# Substitutions in a nanobody modelled against UPF0235 protein COB72_03540

An isoleucine with its backbone open to hydrogen bonding marked the site examined on the target, the bacterial UPF0235 protein COB72_03540. It lay in a strand, near helices bearing both hydrophobic and charged side chains. All structures and binding outcomes below were predicted by computation, and none came from an experiment.

Target sequence: MASNPQEPILIRIKAVPGASRDAIAGLLGDRLKIRISAAPEDGKANKAICKLLAKALDIKPAQIEIYKGHTNPEKTVKLVGCSLEHISRALDIDAAVIQLEPN

Starting nanobody (VHH) sequence: QVQLVESGGGVVQPGRSLRLSCAASGFIDSINAMGWYRQAPGKQRELVARIRIYFDSTNYADSVKGRFTISRDNSKNTMYLQMNSLKPEDTAVYYCAADPFSYYSVTAQYWGQGTQVTVSS

Computed backbone of the complex, before any changes:
């Protein structure tokens, strides 16, 4: 068992412009690159990021939120109620890239 | 329930091209991956190409890399397989497949009925 489902998990991401659709584009260093078509205007891109990740992880929208970087393309998302194994498999990323919330 | 309908198969000469189409209908919001499989007579079905709906990633069998391209039209819920430089060993029934889980690459939950591709002189 990789993690307690009640412990928050953090994923560092990089939001980049998308062409015609939102998509998870793999790792760029220690950040998961995410293509977002929505304008970077307050709230729209962040909601699109969380919606995309929720669909890819097969989780409820309430289980994911922006943790840091609300107005920055370099962001951290927080997930609750997910195991590290599930996240690693669904997003096709090494568990070592995934962080637990320190406090 | 998801339904998949393939089209575009046929008989072609070696070196020619074909484009397969797969139209998806039904409860397609539950689908996280789609792909093409093929089965030649007397052989086991094998993965040809796979696309994950919420990712920029695609996977190809080594035997088709550089010759086949999988793509998807988001507006039509249609997946395509562009098959260039066809060889006799590409002869098979080609199946469209879809799956609710992106991490199951060797099998799928939903299947089409298949379309025949024959490459011969």
């Amino acid at each position: 068992m990789a993690s307690n489902p009640q412990e928050p998990i953090l994923i560092r991401i990089k939001a980049v412009p998308g062409a015609s659709r939102d998509a998870i584009a793999g790792l760029l260093g220690d950040r998961l690159k995410i293509r977002i078509s929505a304008a970077p205007e307050d709230g729209k891109a962040n909601k699109a990021i969380c919606k995309l990740l929720a669909k890819a992880l097969d989780i409820k929208p309430a289980q994911i939120e922006i943790y840091k970087g609300h107005t920055n393309p370099e962001k951290t998302v927080k997930l609750v109620g997910c195991s590290l194994e599930h996240i690693s498999r669904a997003l096709d990323i090494d568990a070592a890239v995934i962080q637990l919330e320190p406090n | 329930q998801v339904q998949l309908v393939e089209s575009g198969g046929g008989v072609v000469q070696p070196g020619r091209s074909l484009r397969l189409s797969c139209a998806a209908s039904g409860f397609i919001d539950s689908i996280n991956a789609m792909g093409w499989y093929r089965q030649a007579p007397g052989k086991q079905r094998e993965l040809v190409a796979r696309i994950r709906i919420y990712f920029d990633s695609t996977n190809y069998a080594d035997s088709v890399k550089g010759r086949f391209t999988i793509s998807r039209d988001n507006s039509k819920n249609t997946m395509y397989l562009q098959m260039n430089s066809l060889k006799p060993e590409d002869t098979a029934v080609y199946y469209c497949a879809a799956d609710p889980f992106s991490y199951y690459s060797v099998t799928a939950q939903y299947w089409g009925q298949g379309t025949q591709v024959t490459v011969s002189s």

Residues were numbered sequentially along each chain. The starting binder relied mostly on its CDR2 loop, where Tyr54 and Asp56 paired backbone to backbone with target Ile24. From CDR3, binder Tyr103 rested against target Arg89 and Ala90. All substitutions were made in the binder, each time on the best design so far.

## Design 1

Phenylalanine 55 to valine altered a CDR2 residue that had contacted target Ile24, Ala56 and Leu91 and hydrogen-bonded through its backbone to target Arg21. The substitution was predicted to be affinity-enhancing and was carried forward.

Val55 retained only the Ile24 and Leu91 contacts. Elsewhere, the backbone of binder Asp29 gained a hydrogen bond to target Lys55, while binder Arg52 lost its salt bridge with target Asp92. A compact hydrophobic side chain may have let the loop settle more comfortably.

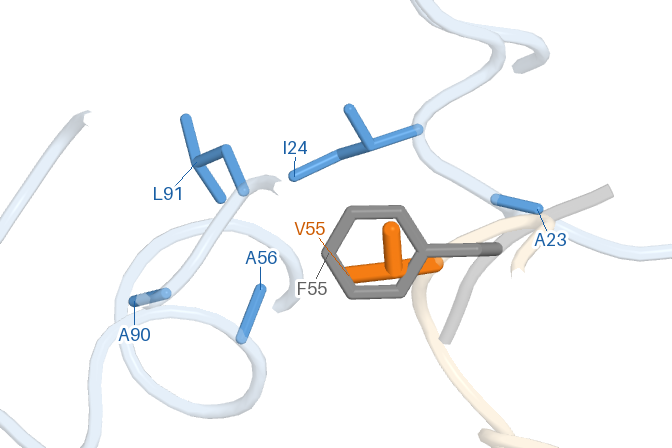
Phenylalanine 55 to valine, with the old side chain gray, the new one orange, and target residues including Ile24, Ala56 and Leu91 blue. These views use one predicted model apiece and draw its polar contacts as dashes; the text follows the consensus of the predictions, so the two can differ.

## Design 2

Isoleucine 53 to tyrosine was paired with tyrosine 54 to isoleucine in CDR2. Ile53 had grazed target Arg21, and Tyr54 had lain against the target helix at Leu52, Lys55 and Ala56. The computed verdict was strongly destabilizing for binding, and both were discarded.

No reliable pose emerged. Losing the ring at 54 or adding bulk at 53 could have been responsible.

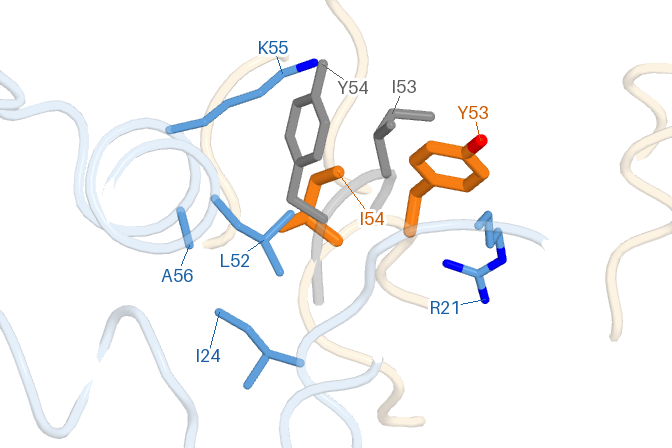
Isoleucine 53 to tyrosine and tyrosine 54 to isoleucine, near target Arg21, Ile24 and Lys55.

## Design 3

Isoleucine 28 to threonine in CDR1 and valine 55 to phenylalanine in CDR2 accompanied proline 100 to glutamate and phenylalanine 101 to glycine in CDR3. Val55 had touched target Ile24 and Leu91, Phe101 had brushed target Asp58, and the others had no lasting contact. The predicted affinity trailed that of the best design so far, and the set was dropped.

Phe55 recovered its original contacts, binder Asp29 lost its bond to target Lys55, and the other new residues gained nothing. This mirrored design 1, suggesting that the restored ring contributed to the decline.

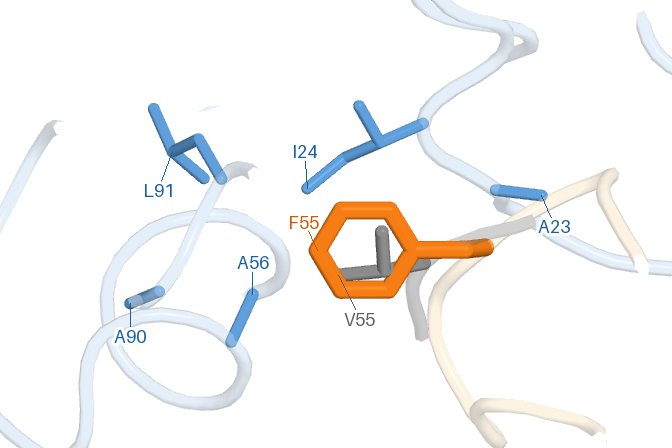
Valine 55 to phenylalanine, near target Ile24, Ala56 and Leu91.

## Design 4

Serine 102 to proline changed a CDR3 residue with no persistent target contact. The variant's predicted affinity was roughly maintained, and it was not adopted.

Pro102 also stayed clear of the target. Binder Tyr103 gained contact with target Arg89, and binder Ser57 with target Asp92, without evident benefit.

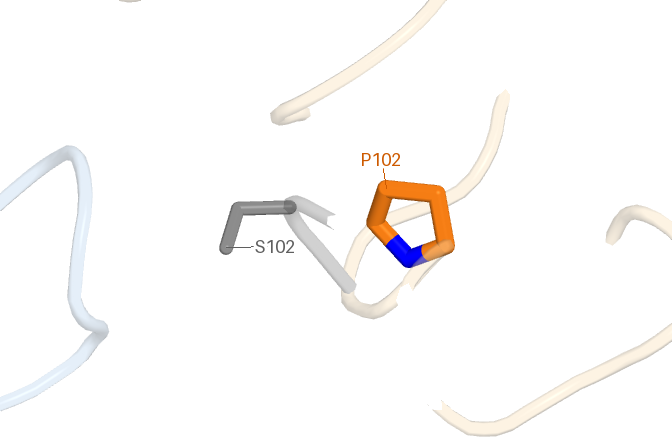
Serine 102 to proline, with the old binder laid onto the new pose and no target residue close enough to draw.

## Design 5

Aspartate 56 to glutamate lengthened a CDR2 residue that had touched target Ala25 and formed a salt bridge with target Arg35. It could be regarded as neutral for predicted binding and was not retained at this step.

Glu56 preserved the salt bridge and backbone pairing while adding packing against target Ala23 and Arg35. Either acid apparently satisfied this part of the site.

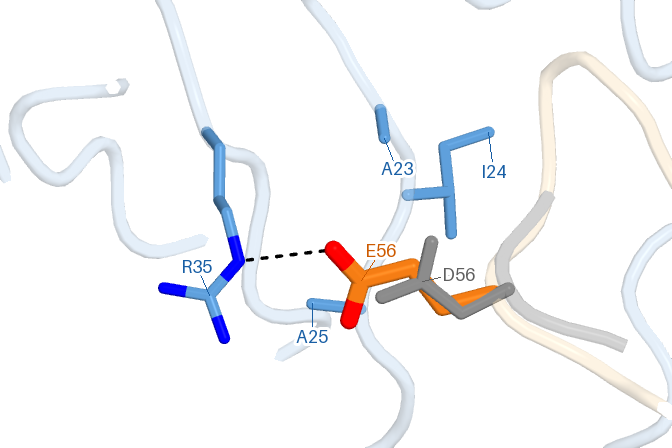
Aspartate 56 to glutamate, beside target Ala23, Ile24, Ala25 and Arg35.

## Design 6

Tyrosine 54 to arginine replaced the CDR2 ring that had covered target Leu52, Lys55 and Ala56. With this substitution, the complex was expected to be far less stable, so tyrosine stayed.

The binder could not be placed with confidence. Because nothing else changed, position 54 accounted for the loss. Arginine probably packed less well than the ring and brought positive charge near target Lys55.

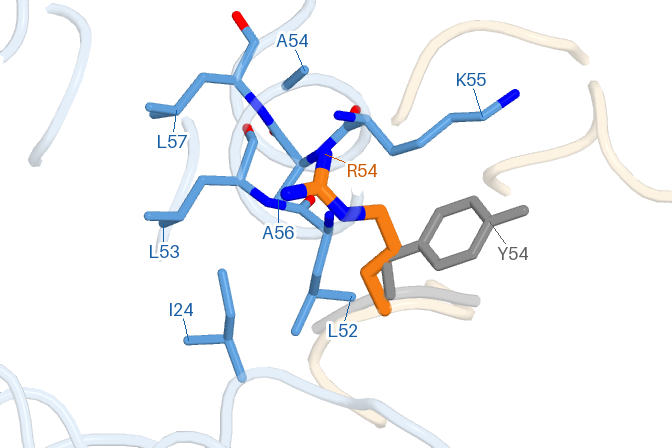
Tyrosine 54 to arginine, laid onto the earlier pose near target Leu52, Lys55 and Ala56.

## Design 7

Tyrosine 54 to valine was combined with proline 100 to glutamate. Tyr54 had spanned target Ile24 and the neighbouring helix, whereas Pro100 had no regular partner. The pair was predicted to be sharply affinity-reducing and was rejected.

No dependable pose was found. Glu100 had been compatible with a pose in design 3, so the likelier cause was that valine was too short to replace the ring.

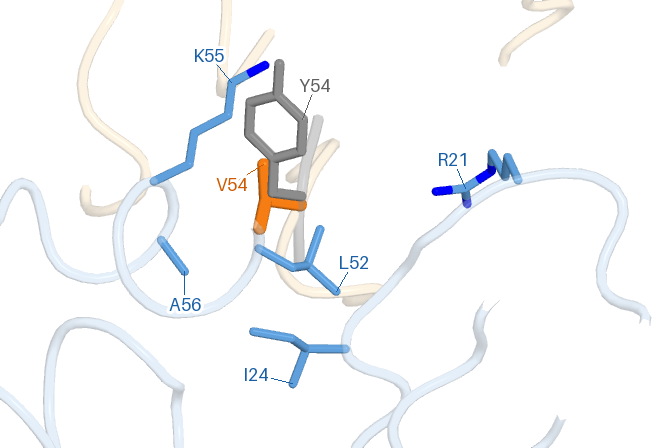
Tyrosine 54 to valine, near target Ile24, Leu52, Lys55 and Ala56.

## Design 8

Asparagine 32 to glutamine in CDR1 joined aspartate 56 to glutamate in CDR2, with serine 102 to proline and tyrosine 104 to proline in CDR3. Asn32 had skimmed target Lys55 and Asp58, Asp56 had paired with target Arg35, and neither CDR3 residue had held a contact. The computed verdict was stabilizing for binding, and this became the best design so far.

Gln32 hydrogen-bonded to the backbone of target Lys55, and Glu56 behaved as in design 5. Pro102 met target Asp58 and Ala90, Pro104 remained free, and binder Val55 left target Leu91. Glutamine's longer reach and a stiffer CDR3 may have helped. Since Glu56 and Pro102 had each been neutral alone, the gain presumably required Gln32, Pro104 or the combination.

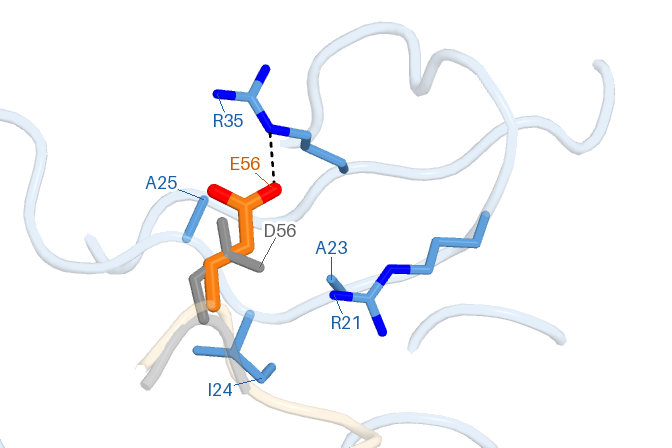
Aspartate 56 to glutamate, near target Arg21, Ala23, Ile24 and Arg35.

## Design 9

Serine 105 to aspartate and valine 106 to serine changed CDR3 residues that had not steadily engaged the target. The predicted affinity exceeded that of the best design so far, and both were carried forward.

Asp105 formed a salt bridge with target Arg89, Ser106 found no partner, and binder Pro102 lost contact with target Ala90. The added charge pair was the most plausible explanation, although the substitutions were not tested separately.

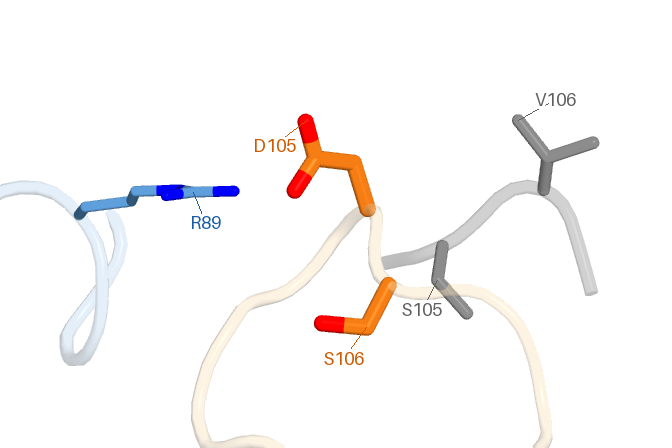
Serine 105 to aspartate and valine 106 to serine near target Arg89, with the old binder laid onto the new pose.

## Design 10

Valine 55 to tyrosine and proline 104 to histidine replaced residues that by now touched target Ile24 and Asp92, respectively. The variant's predicted affinity decreased greatly, and it was set aside.

Its placement was uncertain. Tyrosine may have crowded position 55, consistent with the earlier preference for valine over phenylalanine, but removing proline could also have loosened CDR3.

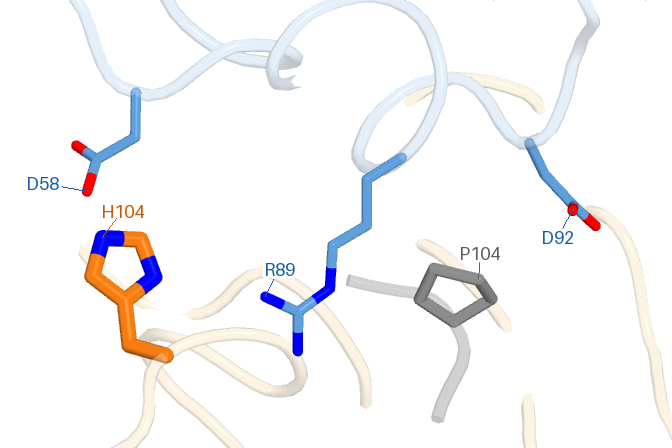
Proline 104 to histidine, laid onto the earlier pose near target Asp58, Arg89 and Asp92.

## Design 11

Tyrosine 54 to phenylalanine came with tyrosine 103 to histidine. Tyr54 had covered target Leu52, Lys55 and Ala56, while Tyr103 had hydrogen-bonded to target His86 and nestled against His86, Arg89 and Ala90. The pair amounted to a large downgrade in predicted binding and was not kept.

Phe54 reproduced the tyrosine's contacts. His103 made only a hydrogen bond to target Arg89, and binder Asp105 lost its salt bridge there. This pointed to disruption of CDR3, although a role for the Tyr54 hydroxyl could not be excluded.

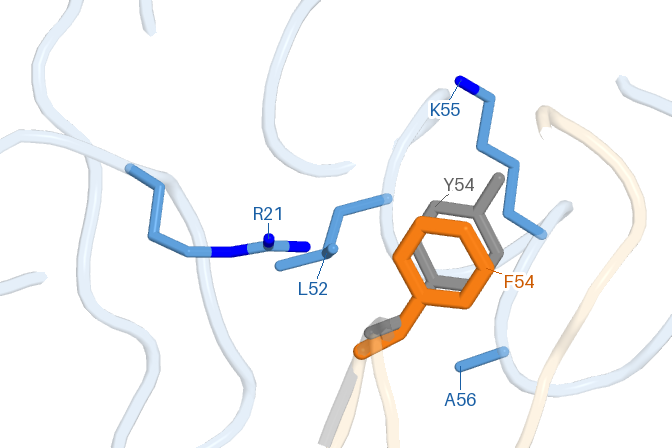
Tyrosine 54 to phenylalanine, near target Arg21, Leu52, Lys55 and Ala56.

## Design 12

Isoleucine 53 to valine shortened a CDR2 residue whose backbone had hydrogen-bonded to target Arg21. With valine in place, the complex was expected to be about as stable as before, and isoleucine was retained.

The hydrogen bond persisted, presumably because a backbone interaction depended little on the missing methyl group.

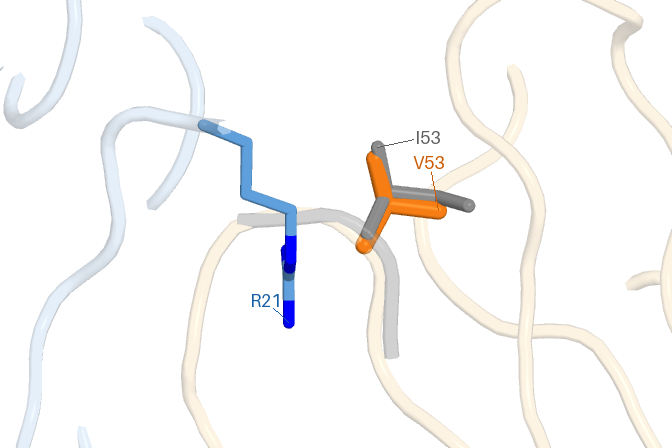
Isoleucine 53 to valine, beside target Arg21.

## Design 13

Arginine 52 to tyrosine, tyrosine 54 to tryptophan and valine 55 to tyrosine in CDR2 were combined with tyrosine 103 to glutamate in CDR3. Arg52 had bonded to the backbone of target Ala90, Tyr54 and Val55 had engaged target Ile24, and Tyr103 had lain along target His86, Arg89 and Ala90. The set was predicted to be severely affinity-reducing and was discarded.

No trustworthy pose resulted. Larger rings may have overfilled CDR2 while CDR3 lost its aromatic packing, but individual effects were unresolved.

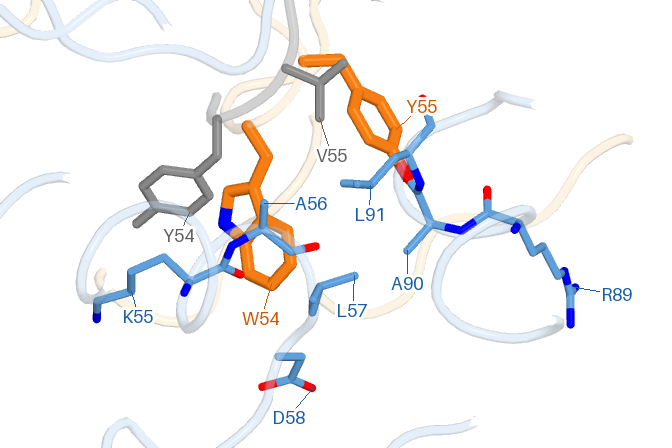
Tyrosine 54 to tryptophan and valine 55 to tyrosine, laid onto the earlier pose near target Lys55, Ala56 and Leu91.

## Design 14

Glutamine 32 to methionine was paired with tyrosine 103 to lysine. Gln32 had hydrogen-bonded to the backbone of target Lys55, and Tyr103 to target His86. The computed verdict was strongly destabilizing for binding, and neither was adopted.

Met32 touched target Lys55 and Asp58 without the hydrogen bond. Lys103 scarcely reached target Arg89, and the salt bridge from binder Asp105 disappeared. As in design 11, replacing Tyr103 coincided with losing neighbouring contacts, suggesting that its ring helped position CDR3.

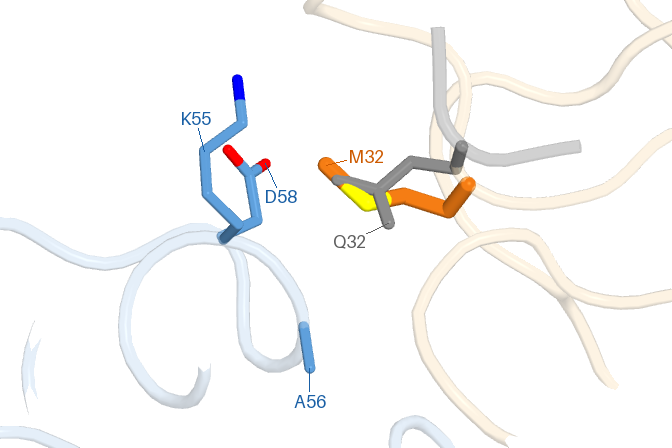
Glutamine 32 to methionine, near target Lys55, Ala56 and Asp58.

## Design 15

Arginine 52 to glutamate, valine 55 to threonine and glutamate 56 to asparagine in CDR2 accompanied proline 104 to leucine in CDR3. The old residues' partners had included target Ala90, Ile24, Arg35 and Asp92, respectively. The predicted affinity fell far behind that of the best design so far, and the set was dropped.

Without a credible pose, the cause remained open. Asparagine could not form the salt bridge with target Arg35, threonine added polarity to a hydrophobic contact, and Glu52 may have repelled target Asp92.

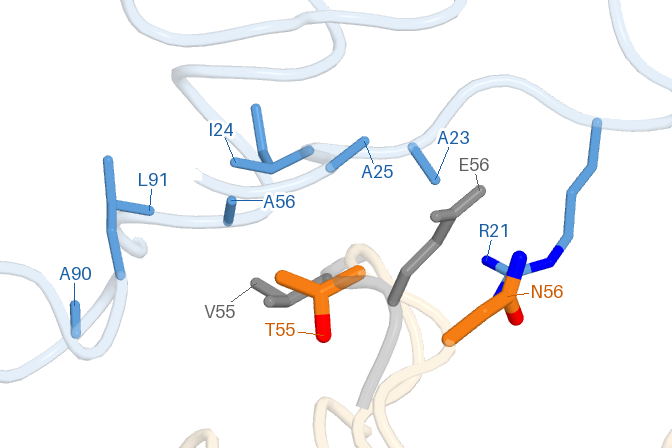
Valine 55 to threonine and glutamate 56 to asparagine, laid onto the earlier pose near target Ala23, Ile24 and Ala25.

## Design 16

Glutamate 56 to aspartate and aspartate 105 to serine reverted residues that had formed salt bridges with target Arg35 and Arg89, respectively. The variant's predicted affinity decreased, and the reversions were rejected.

Asp56 paired with both target Arg21 and Arg35 but packed less, while Ser105 had no stable contact. Because the two acids at 56 had been comparable in design 5, the missing Arg89 salt bridge was the likelier cause.

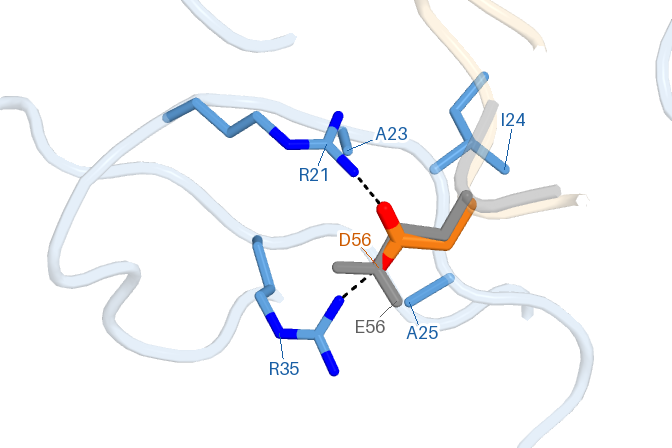
Glutamate 56 to aspartate, near target Arg21, Ile24 and Arg35.

## Design 17

Aspartate 29 to tyrosine in CDR1 came with aspartate 105 to glutamate in CDR3. Asp29 had lightly touched target Lys55, and Asp105 had paired with target Arg89. Together they could be considered neutral for predicted binding and were not carried forward.

Tyr29 made no sustained contact, and Glu105 kept the salt bridge. Charge seemed to matter more than length at 105.

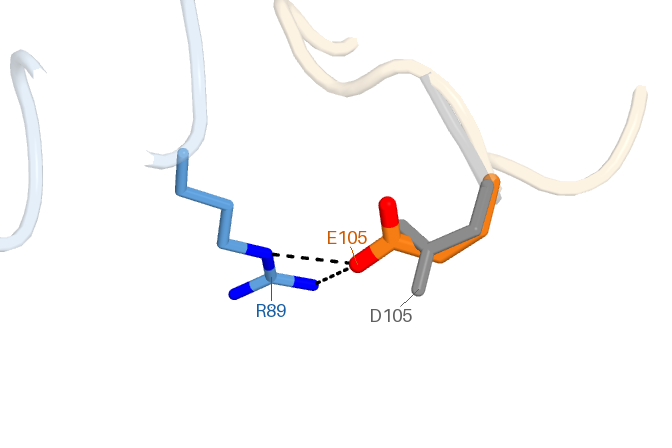
Aspartate 105 to glutamate, beside target Arg89.

## Design 18

Tyrosine 54 to glutamate was combined with proline 102 to phenylalanine. Tyr54 had rested on target Leu52, Lys55 and Ala56, and Pro102 on target Asp58. With both substitutions, the complex was expected to be much less stable, and neither was kept.

Glu54 retained the tyrosine's partners and added salt bridges with target Arg21 and Lys55, so its contacts did not explain the loss. Phe102 only grazed target Arg89, and binder Tyr103 no longer packed against target His86. Partial burial of a charge or a distorted CDR3 may have outweighed the new pairings.

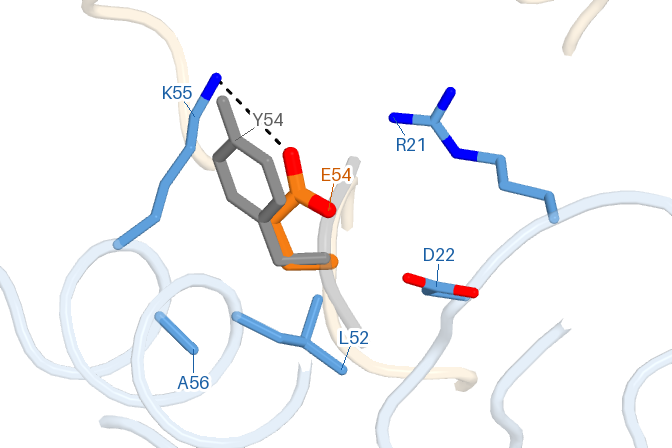
Tyrosine 54 to glutamate, near target Arg21, Leu52, Lys55 and Ala56.

## Design 19

Arginine 52 to tryptophan and tyrosine 54 to isoleucine in CDR2 joined proline 102 to lysine and proline 104 to histidine in CDR3. The old residues' partners had included target Ala90, Lys55, Asp58 and Asp92, respectively. The combination was predicted to be strongly affinity-reducing and was discarded.

Trp52 leaned on target Asp92, and Ile54 kept the backbone pairing and helix contacts. Neither new CDR3 residue held the target, and binder Gln32 lost its hydrogen bond. Greater loop flexibility may have contributed, but no single substitution could be blamed.

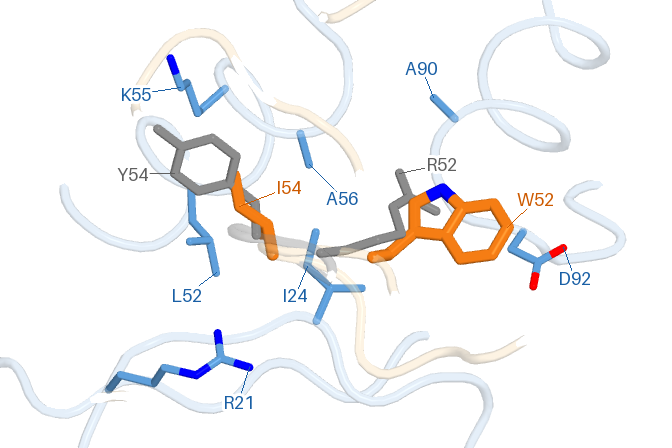
Arginine 52 to tryptophan and tyrosine 54 to isoleucine, near target Ile24, Lys55, Ala90 and Asp92.

## Final design and preferences of the site

Design 9 was the best overall, with far better predicted binding than the start and a confidently modelled interface. It carried Val55 from design 1, Gln32, Glu56, Pro102 and Pro104 from design 8, and its own Asp105 and Ser106.

Final sequence: QVQLVESGGGVVQPGRSLRLSCAASGFIDSIQAMGWYRQAPGKQRELVARIRIYVESTNYADSVKGRFTISRDNSKNTMYLQMNSLKPEDTAVYYCAADPFPYPDSTAQYWGQGTQVTVSS

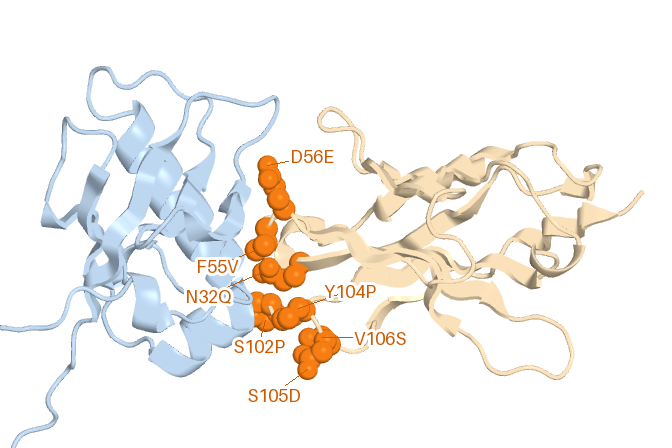
The final complex, with the target pale blue, the binder pale orange, and side chains differing from the start as orange spheres.

The predictions favored a binder whose CDR2 backbone paired with target Ile24, with tyrosine at 54 against the helix, a compact hydrophobic valine at 55, and either acid at 56 facing target Arg35. Binder position 53 accepted isoleucine or valine. In CDR3, they favored Tyr103 against target His86, Arg89 and Ala90, and an acid at 105 to pair with that arginine. Binder Gln32 and Arg52 supplied hydrogen bonds to the target backbone, and prolines at 102 and 104 may have steadied CDR3, although none of these showed a benefit in isolation.

The predictions disfavored arginine at binder position 54 and phenylalanine at 55 most directly. Every design that replaced Tyr54 or Tyr103 fared far worse, as did those that removed Arg52 or either added proline, though nearly all carried other substitutions. Extra contacts alone did not ensure better predicted binding, and the favored designs kept both tyrosines in place while matching target arginines with nearby acids.